Interviewer: A phenylalanine set in a glycine-rich loop marks this site on a surface antigen from Povalibacter, and the binder is a nanobody.

The target sequence is: MNTRVLLSALAMSTVLLSSGASAAGLGFLKNSPLYYFTQADMKLMNEAARAVLDAPEPHGQREWKNPKTGYSGKVESLGNFRSADGETCRKLKLWNQAKGIESESVFPVCKTEKGDWQLASGKELTKV

The starting nanobody is: QVQLVESGGGLVQAGGSLRLSCAASGRTSSIYYMGWFRQAPGKEREFVAAISRSGSSKYYADSVKGRFTISRDNAKNTVYLQMNSLKPEDTAVYYCAAFGLSSDSSSLGLFLFYWGQGTQVTVSS

A model of the two together, with the target as the first chain:
Amino acid sequence: MNTRVLLSALAMSTVLLSSGASAAGLGFLKNSPLYYFTQADMKLMNEAARAVLDAPEPHGQREWKNPKTGYSGKVESLGNFRSADGETCRKLKLWNQAKGIESESVFPVCKTEKGDWQLASGKELTKV
Amino acid sequence: QVQLVESGGGLVQAGGSLRLSCAASGRTSSIYYMGWFRQAPGKEREFVAAISRSGSSKYYADSVKGRFTISRDNAKNTVYLQMNSLKPEDTAVYYCAAFGLSSDSSSLGLFLFYWGQGTQVTVSS
Repeated sequence: MNTRVLLSALAMSTVLLSSGASAAGLGFLKNSPLYYFTQADMKLMNEAARAVLDAPEPHGQREWKNPKTGYSGKVESLGNFRSADGETCRKLKLWNQAKGIESESVFPVCKTEKGDWQLASGKELTKV
Repeated sequence: QVQLVESGGGLVQAGGSLRLSCAASGRTSSIYYMGWFRQAPGKEREFVAAISRSGSSKYYADSVKGRFTISRDNAKNTVYLQMNSLKPEDTAVYYCAAFGLSSDSSSLGLFLFYWGQGTQVTVSS
């Protein structure tokens, strides 16, 4: 894994998780490995995310790789959180790579009453 | 399921203008971001512009900044790309895209791009 690109010279410039956790910023769409992902790459990434979210461990992680494209990533839970509304939440750190481009972003997600996960951008989350 | 339908493409002379529209339908409440990408023959797909669900945040590729304007009509779930001062290098298929969460409880796809079929923009010199 090439840590120089992972140094996220782009991501480290911000005050850590607070700026990445908002996910409201659209800058990650401008130069992201996600643009190159095929349907199969997206499925592998989302299956890894689901596995981490469904696991009881507060800091679970899962790597994925598509041998056909050579693209890969890692999903990591940064712990358990509660929203002000009492929702069960986790912060997912996603690292992805494609075509020599890497990115790392944190996406807060909260479980709805129906049991589905939704992006929780803009919510204040308290670590449990 | 989200469906995206683009319109407004065509042939225009350099210096001219076009306005692209992208109407979203289906489970549009799961969409967090919408935008435009383009692909010229023999080139990789590239980002053009994006807008947040509220319309409060907008981003542009450097190559289009100052010439293109993205906007949305939330009542119609429609995003527009106003393209001014068009150049031959803007010739491409333009794709509407939406970024959101899958809400299918049977197989969670947290991050999903929805893509339209594309609309051709050709800028003659």

How should I read the results?

Designer: The structures and binding effects may be plausible, but all are computed, not measured. Each variant is compared with the baseline, the best design so far. Numbering runs sequentially along each chain, without an antibody scheme.

Interviewer: What does asparagine in place of Tyr32, in CDR1, do?

Designer: It brings a predicted loss. The tyrosine rests against target Leu119, and a small polar amide probably suits that hydrophobic neighbour less well. The variant cannot be placed reliably, so its contacts are unknown.

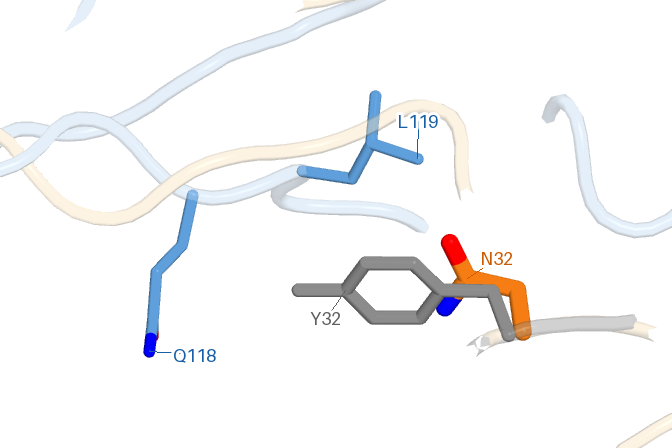
Asparagine (orange) in place of Tyr32 (gray), overlaid on the baseline pose, with target Gln118 and Leu119 in blue. The close-ups each come from a single predicted structure, whose polar contacts are dashed; a bond that most other predictions lack is treated as absent in the text.

Interviewer: And aspartate in place of Phe111, in CDR3?

Designer: That is predicted to diminish binding. The ring nestles among target Met45, Leu94 and Phe107, while its backbone hydrogen-bonds to target Asn46. No dependable pose emerges, but burying a charge there is probably costly.

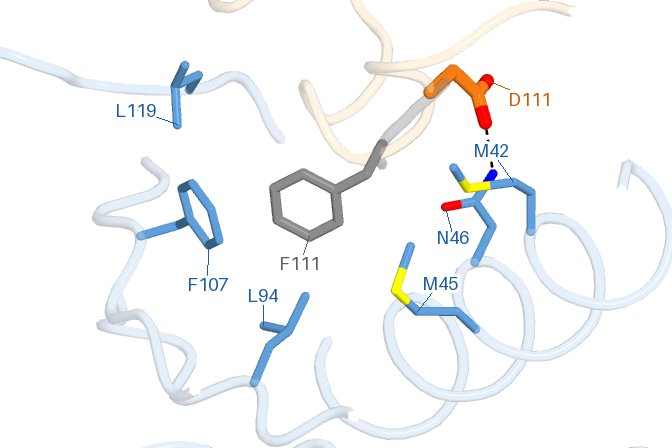
Aspartate in place of Phe111, with target Met45, Asn46, Leu94 and Phe107.

Interviewer: What about threonine in place of Phe111?

Designer: Again a predicted loss, with an uncertain pose. Threonine is neutral, so charge cannot explain both results. The pocket seems to need a large hydrophobic group.

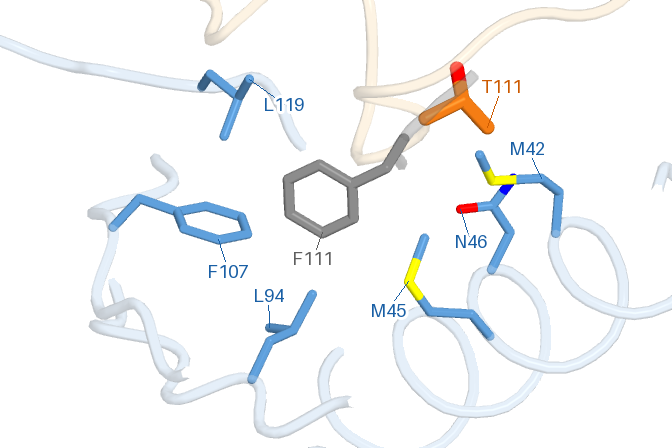
Threonine in place of Phe111, with target Met45, Asn46, Leu94 and Phe107.

Interviewer: Proline in place of Leu101, in CDR3?

Designer: It is predicted to diminish binding. Leucine lies against target Gln118 and Leu119. Proline may forfeit that packing or distort the loop, though the model is too unsure to say.

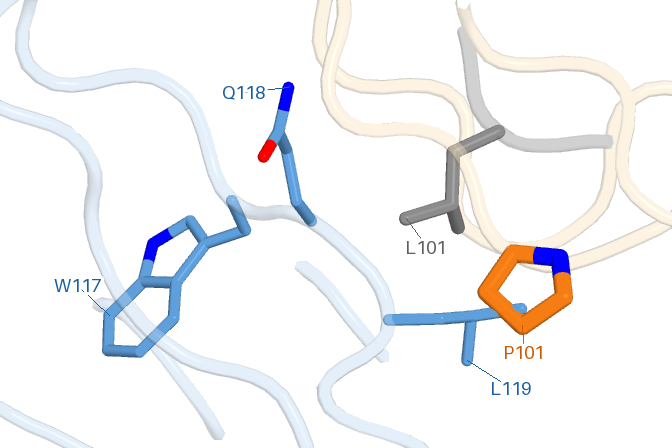
Proline in place of Leu101, overlaid on the baseline pose, with target Trp117, Gln118 and Leu119.

Interviewer: How does methionine in place of Tyr32 fare alongside isoleucine in place of Ser57, in CDR2?

Designer: The pair gives a predicted loss. It removes the ring beside target Leu119 and a serine that only grazes target Ala24 and Leu26. The new arrangement is unresolved, and neither mutation can be blamed alone.

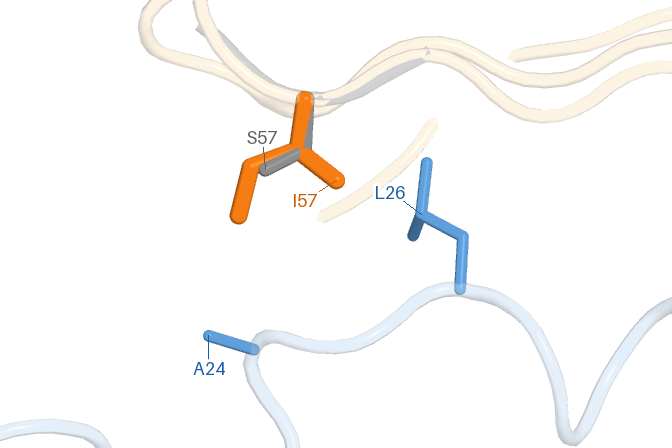
Isoleucine in place of Ser57, overlaid on the baseline pose, with target Ala24 and Leu26.

Interviewer: Glycine in place of Ser102, in CDR3?

Designer: A predicted gain, and this becomes the baseline. Serine brushes target Trp117, and glycine brushes Gln118 as well, which explains little. Binder Asp104 even approaches the like-charged target Asp116. Perhaps glycine's flexibility eases the loop's fit.

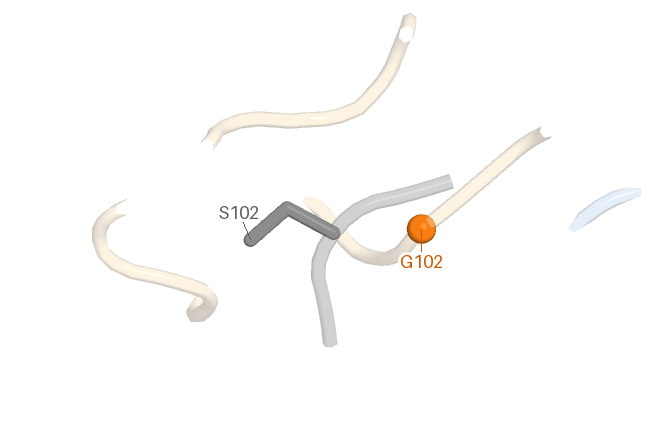
Glycine in place of Ser102, with no target residue near enough to draw.

Interviewer: What follows from glutamate in place of Tyr33, in CDR1, with leucine in place of Phe113, in CDR3?

Designer: Together they are predicted to boost binding greatly, and both carry forward. The tyrosine covers target Gly25, Leu26, Phe28 and Leu29 and hydrogen-bonds to the Ala24 backbone. Glutamate still lies against Phe28 and Leu29 and bonds to their backbone, where amide NH groups suit a carboxylate. Binder position 113 trades target Tyr35 for Leu34, and framework Phe37 gains contact with target Leu29. The credit cannot be divided between the mutations.

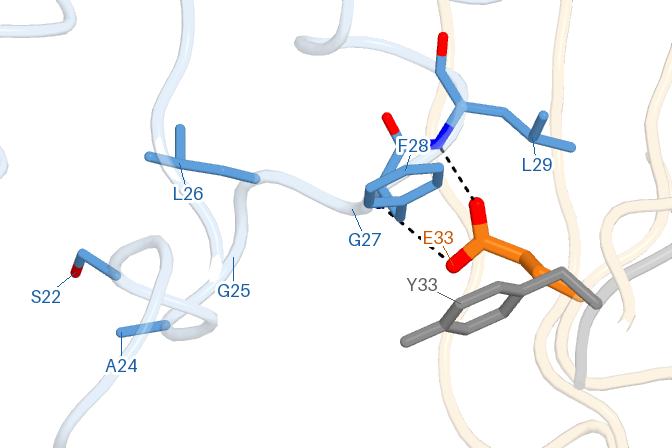
Glutamate in place of Tyr33, with target Ala24 through Leu29.

Interviewer: Tryptophan in place of Tyr59, in CDR2, with lysine in place of Gly109, in CDR3?

Designer: The predicted loss is large. Tryptophan keeps tyrosine's contacts with target Gly25, Leu26 and Gly27 and adds Lys30, while position 109 only skims target Asn46 either way. These contacts don't explain the result, and either mutation could be responsible.

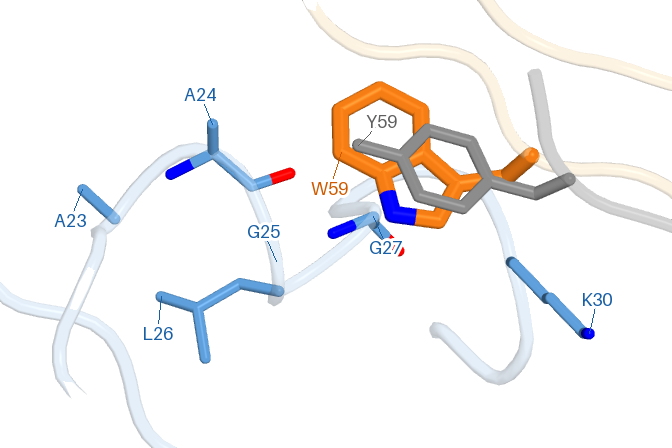
Tryptophan in place of Tyr59, with target Gly25, Leu26, Gly27 and Lys30.

Interviewer: Isoleucine in place of Leu101?

Designer: This one is predicted to boost binding and joins the baseline. Isoleucine keeps target Leu119 and also reaches Phe107, so branching nearer the backbone may fit this hydrophobic patch better. Nearby, binder Ser103 gains hydrogen bonds to target Trp117 and Gln118.

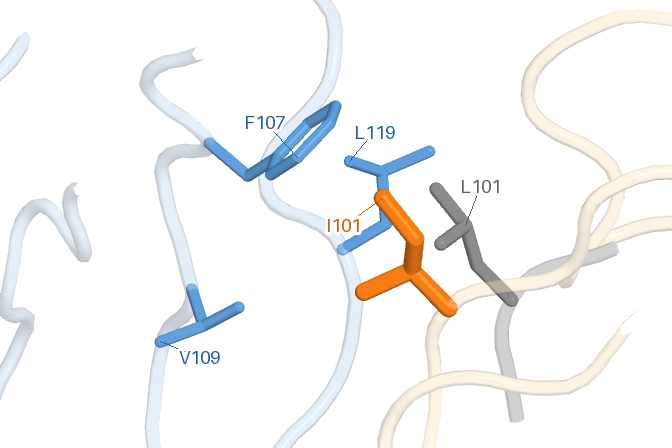
Isoleucine in place of Leu101, with target Phe107, Val109 and Leu119.

Interviewer: And glycine in place of Ser103, in CDR3?

Designer: That yields a predicted loss. The hydrogen bonds to target Trp117 and Gln118 vanish, leaving faint contact with Asp116 and Trp117. Serine probably holds the loop against this strand. Elsewhere, binder Glu44 loses its salt bridge to target Lys99, and binder Tyr59 parts from target Lys30.

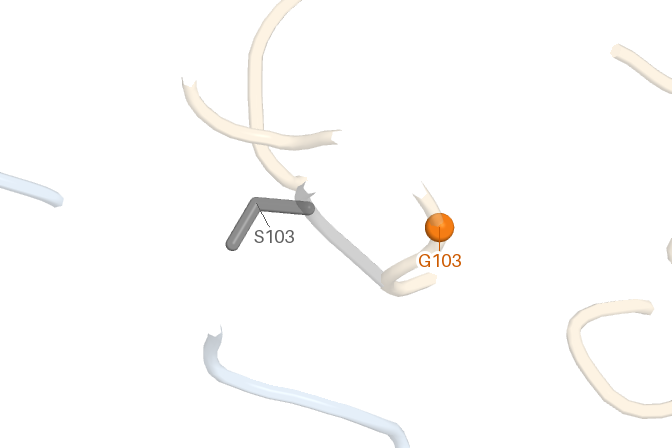
Glycine in place of Ser103, with the old binder overlaid on the new pose and no target residue near enough to draw.

Interviewer: What about glutamine in place of Tyr59?

Designer: It is predicted to diminish binding. In this baseline the ring spans target Leu26, Gly27 and Lys30, whereas glutamine retains only Lys30. The salt bridge to target Lys99 also goes. A flat ring seems to cover this loop better.

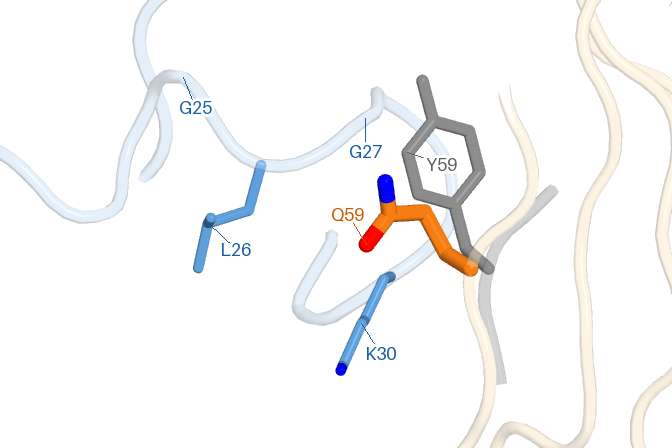
Glutamine in place of Tyr59, with target Gly25, Leu26, Gly27 and Lys30.

Interviewer: Alanine in place of Glu33?

Designer: A large predicted loss. Alanine gives up the bonds to the backbone of target Phe28 and Leu29 and scarcely reaches Leu29. The nanobody shifts: its Tyr32 finds target Ala24 and Phe28, but its Phe37, Tyr60 and Ser103 lose contacts. This single mutation suggests that glutamate anchors the pose.

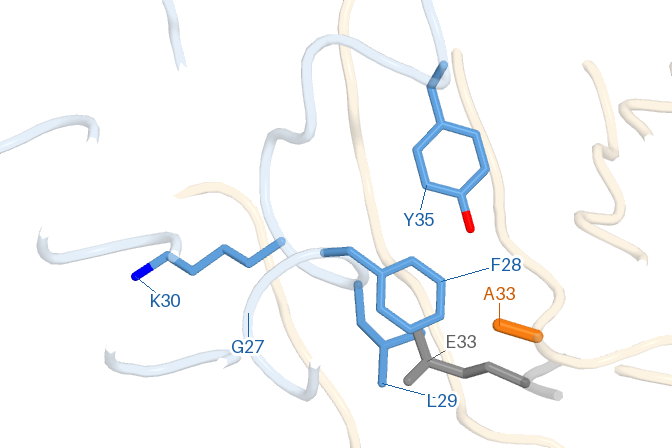
Alanine in place of Glu33, with target Gly27 through Lys30 and Tyr35.

Interviewer: Arginine in place of Ser105, in CDR3?

Designer: Predicted binding is essentially unchanged, so the baseline keeps serine. Arginine turns a glancing contact with target Asp116 into packing and bonds to the backbone of target Lys114. Meanwhile, binder Ser103 gains a bond to Asp116 but loses some bonding to target Trp117 and Gln118, so the changes may cancel.

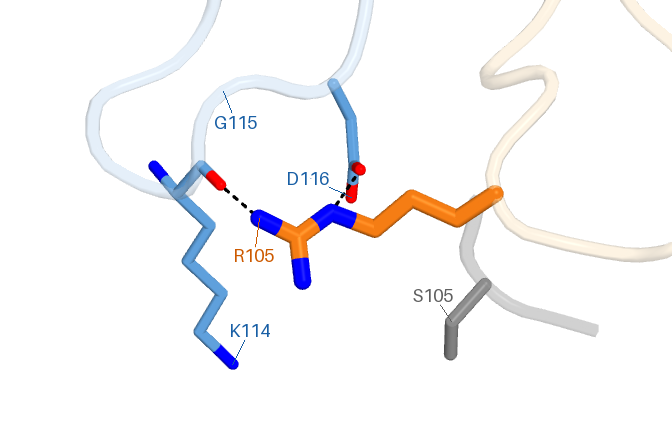
Arginine in place of Ser105, with target Lys114, Gly115 and Asp116.

Interviewer: Serine in place of Tyr32, with tyrosine in place of Leu112, in CDR3?

Designer: They are predicted to diminish binding sharply. Tyr32 now sits against target Phe107 and Leu119, while serine hardly meets Leu119. Position 112 stays marginal, near target Met42. Lost ring packing would fit the other Tyr32 variants, though this pair doesn't isolate it.

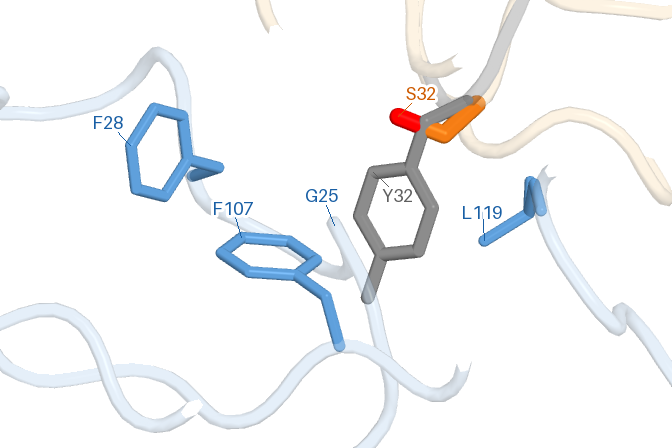
Serine in place of Tyr32, with target Gly25, Phe28, Phe107 and Leu119.

Interviewer: Tyrosine in place of Leu110, in CDR3?

Designer: The result is a predicted loss. The backbone bond to target Asn46 and the contact with Trp117 persist, but the side chain leaves target Val109 for the helix at Ala49, Arg50 and Leu53. Binder Glu44, Tyr59 and Ser103 lose contacts, suggesting that the bulkier ring unsettles the wider interface.

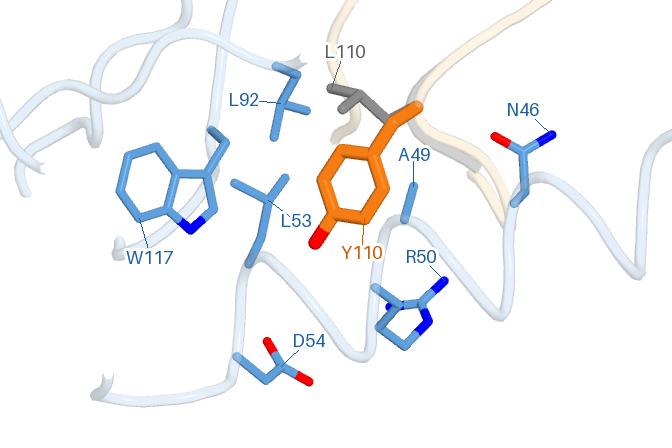
Tyrosine in place of Leu110, with target Asn46, Ala49, Arg50, Leu53 and Trp117.

Interviewer: Which design comes out best overall?

Designer: The one carrying Glu33, Ile101, Gly102 and Leu113, a large predicted gain over the start, with a confidently modelled interface.

Its sequence is: QVQLVESGGGLVQAGGSLRLSCAASGRTSSIYEMGWFRQAPGKEREFVAAISRSGSSKYYADSVKGRFTISRDNAKNTVYLQMNSLKPEDTAVYYCAAFGIGSDSSSLGLFLLYWGQGTQVTVSS

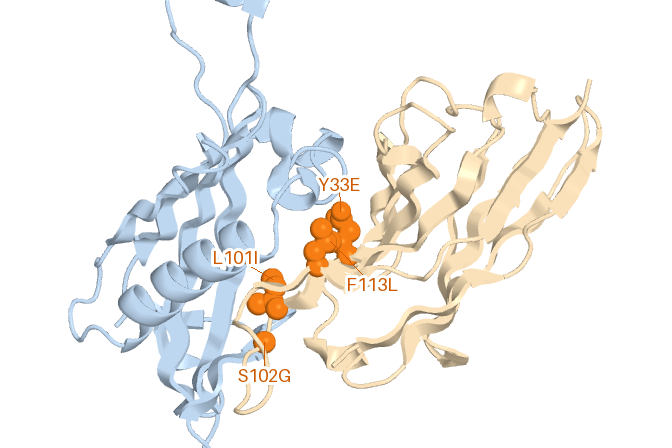
The final complex, with the target pale blue, the binder pale orange and the side chains that differ from the start as orange spheres.

Interviewer: What does this target want from a binder?

Designer: The predictions favor well-fitted hydrophobic side chains: Phe111 in the pocket of target Met45, Leu94 and Phe107, Tyr32 and Ile101 against target Phe107 and Leu119, and Leu110 beside target Val109 and Trp117.

They also favor hydrogen bonds to the target's backbone, from Glu33 at the Phe28 loop and from Ser103 at the Trp117 strand, with glycine at binder position 102. The binder's Tyr59 supplies a ring over target Leu26 and Gly27.

They disfavor small or polar replacements for the rings at binder positions 32, 59 and 111, trimming Glu33 or Ser103, proline at 101 and tyrosine at 110. Added contacts alone do not ensure a predicted gain.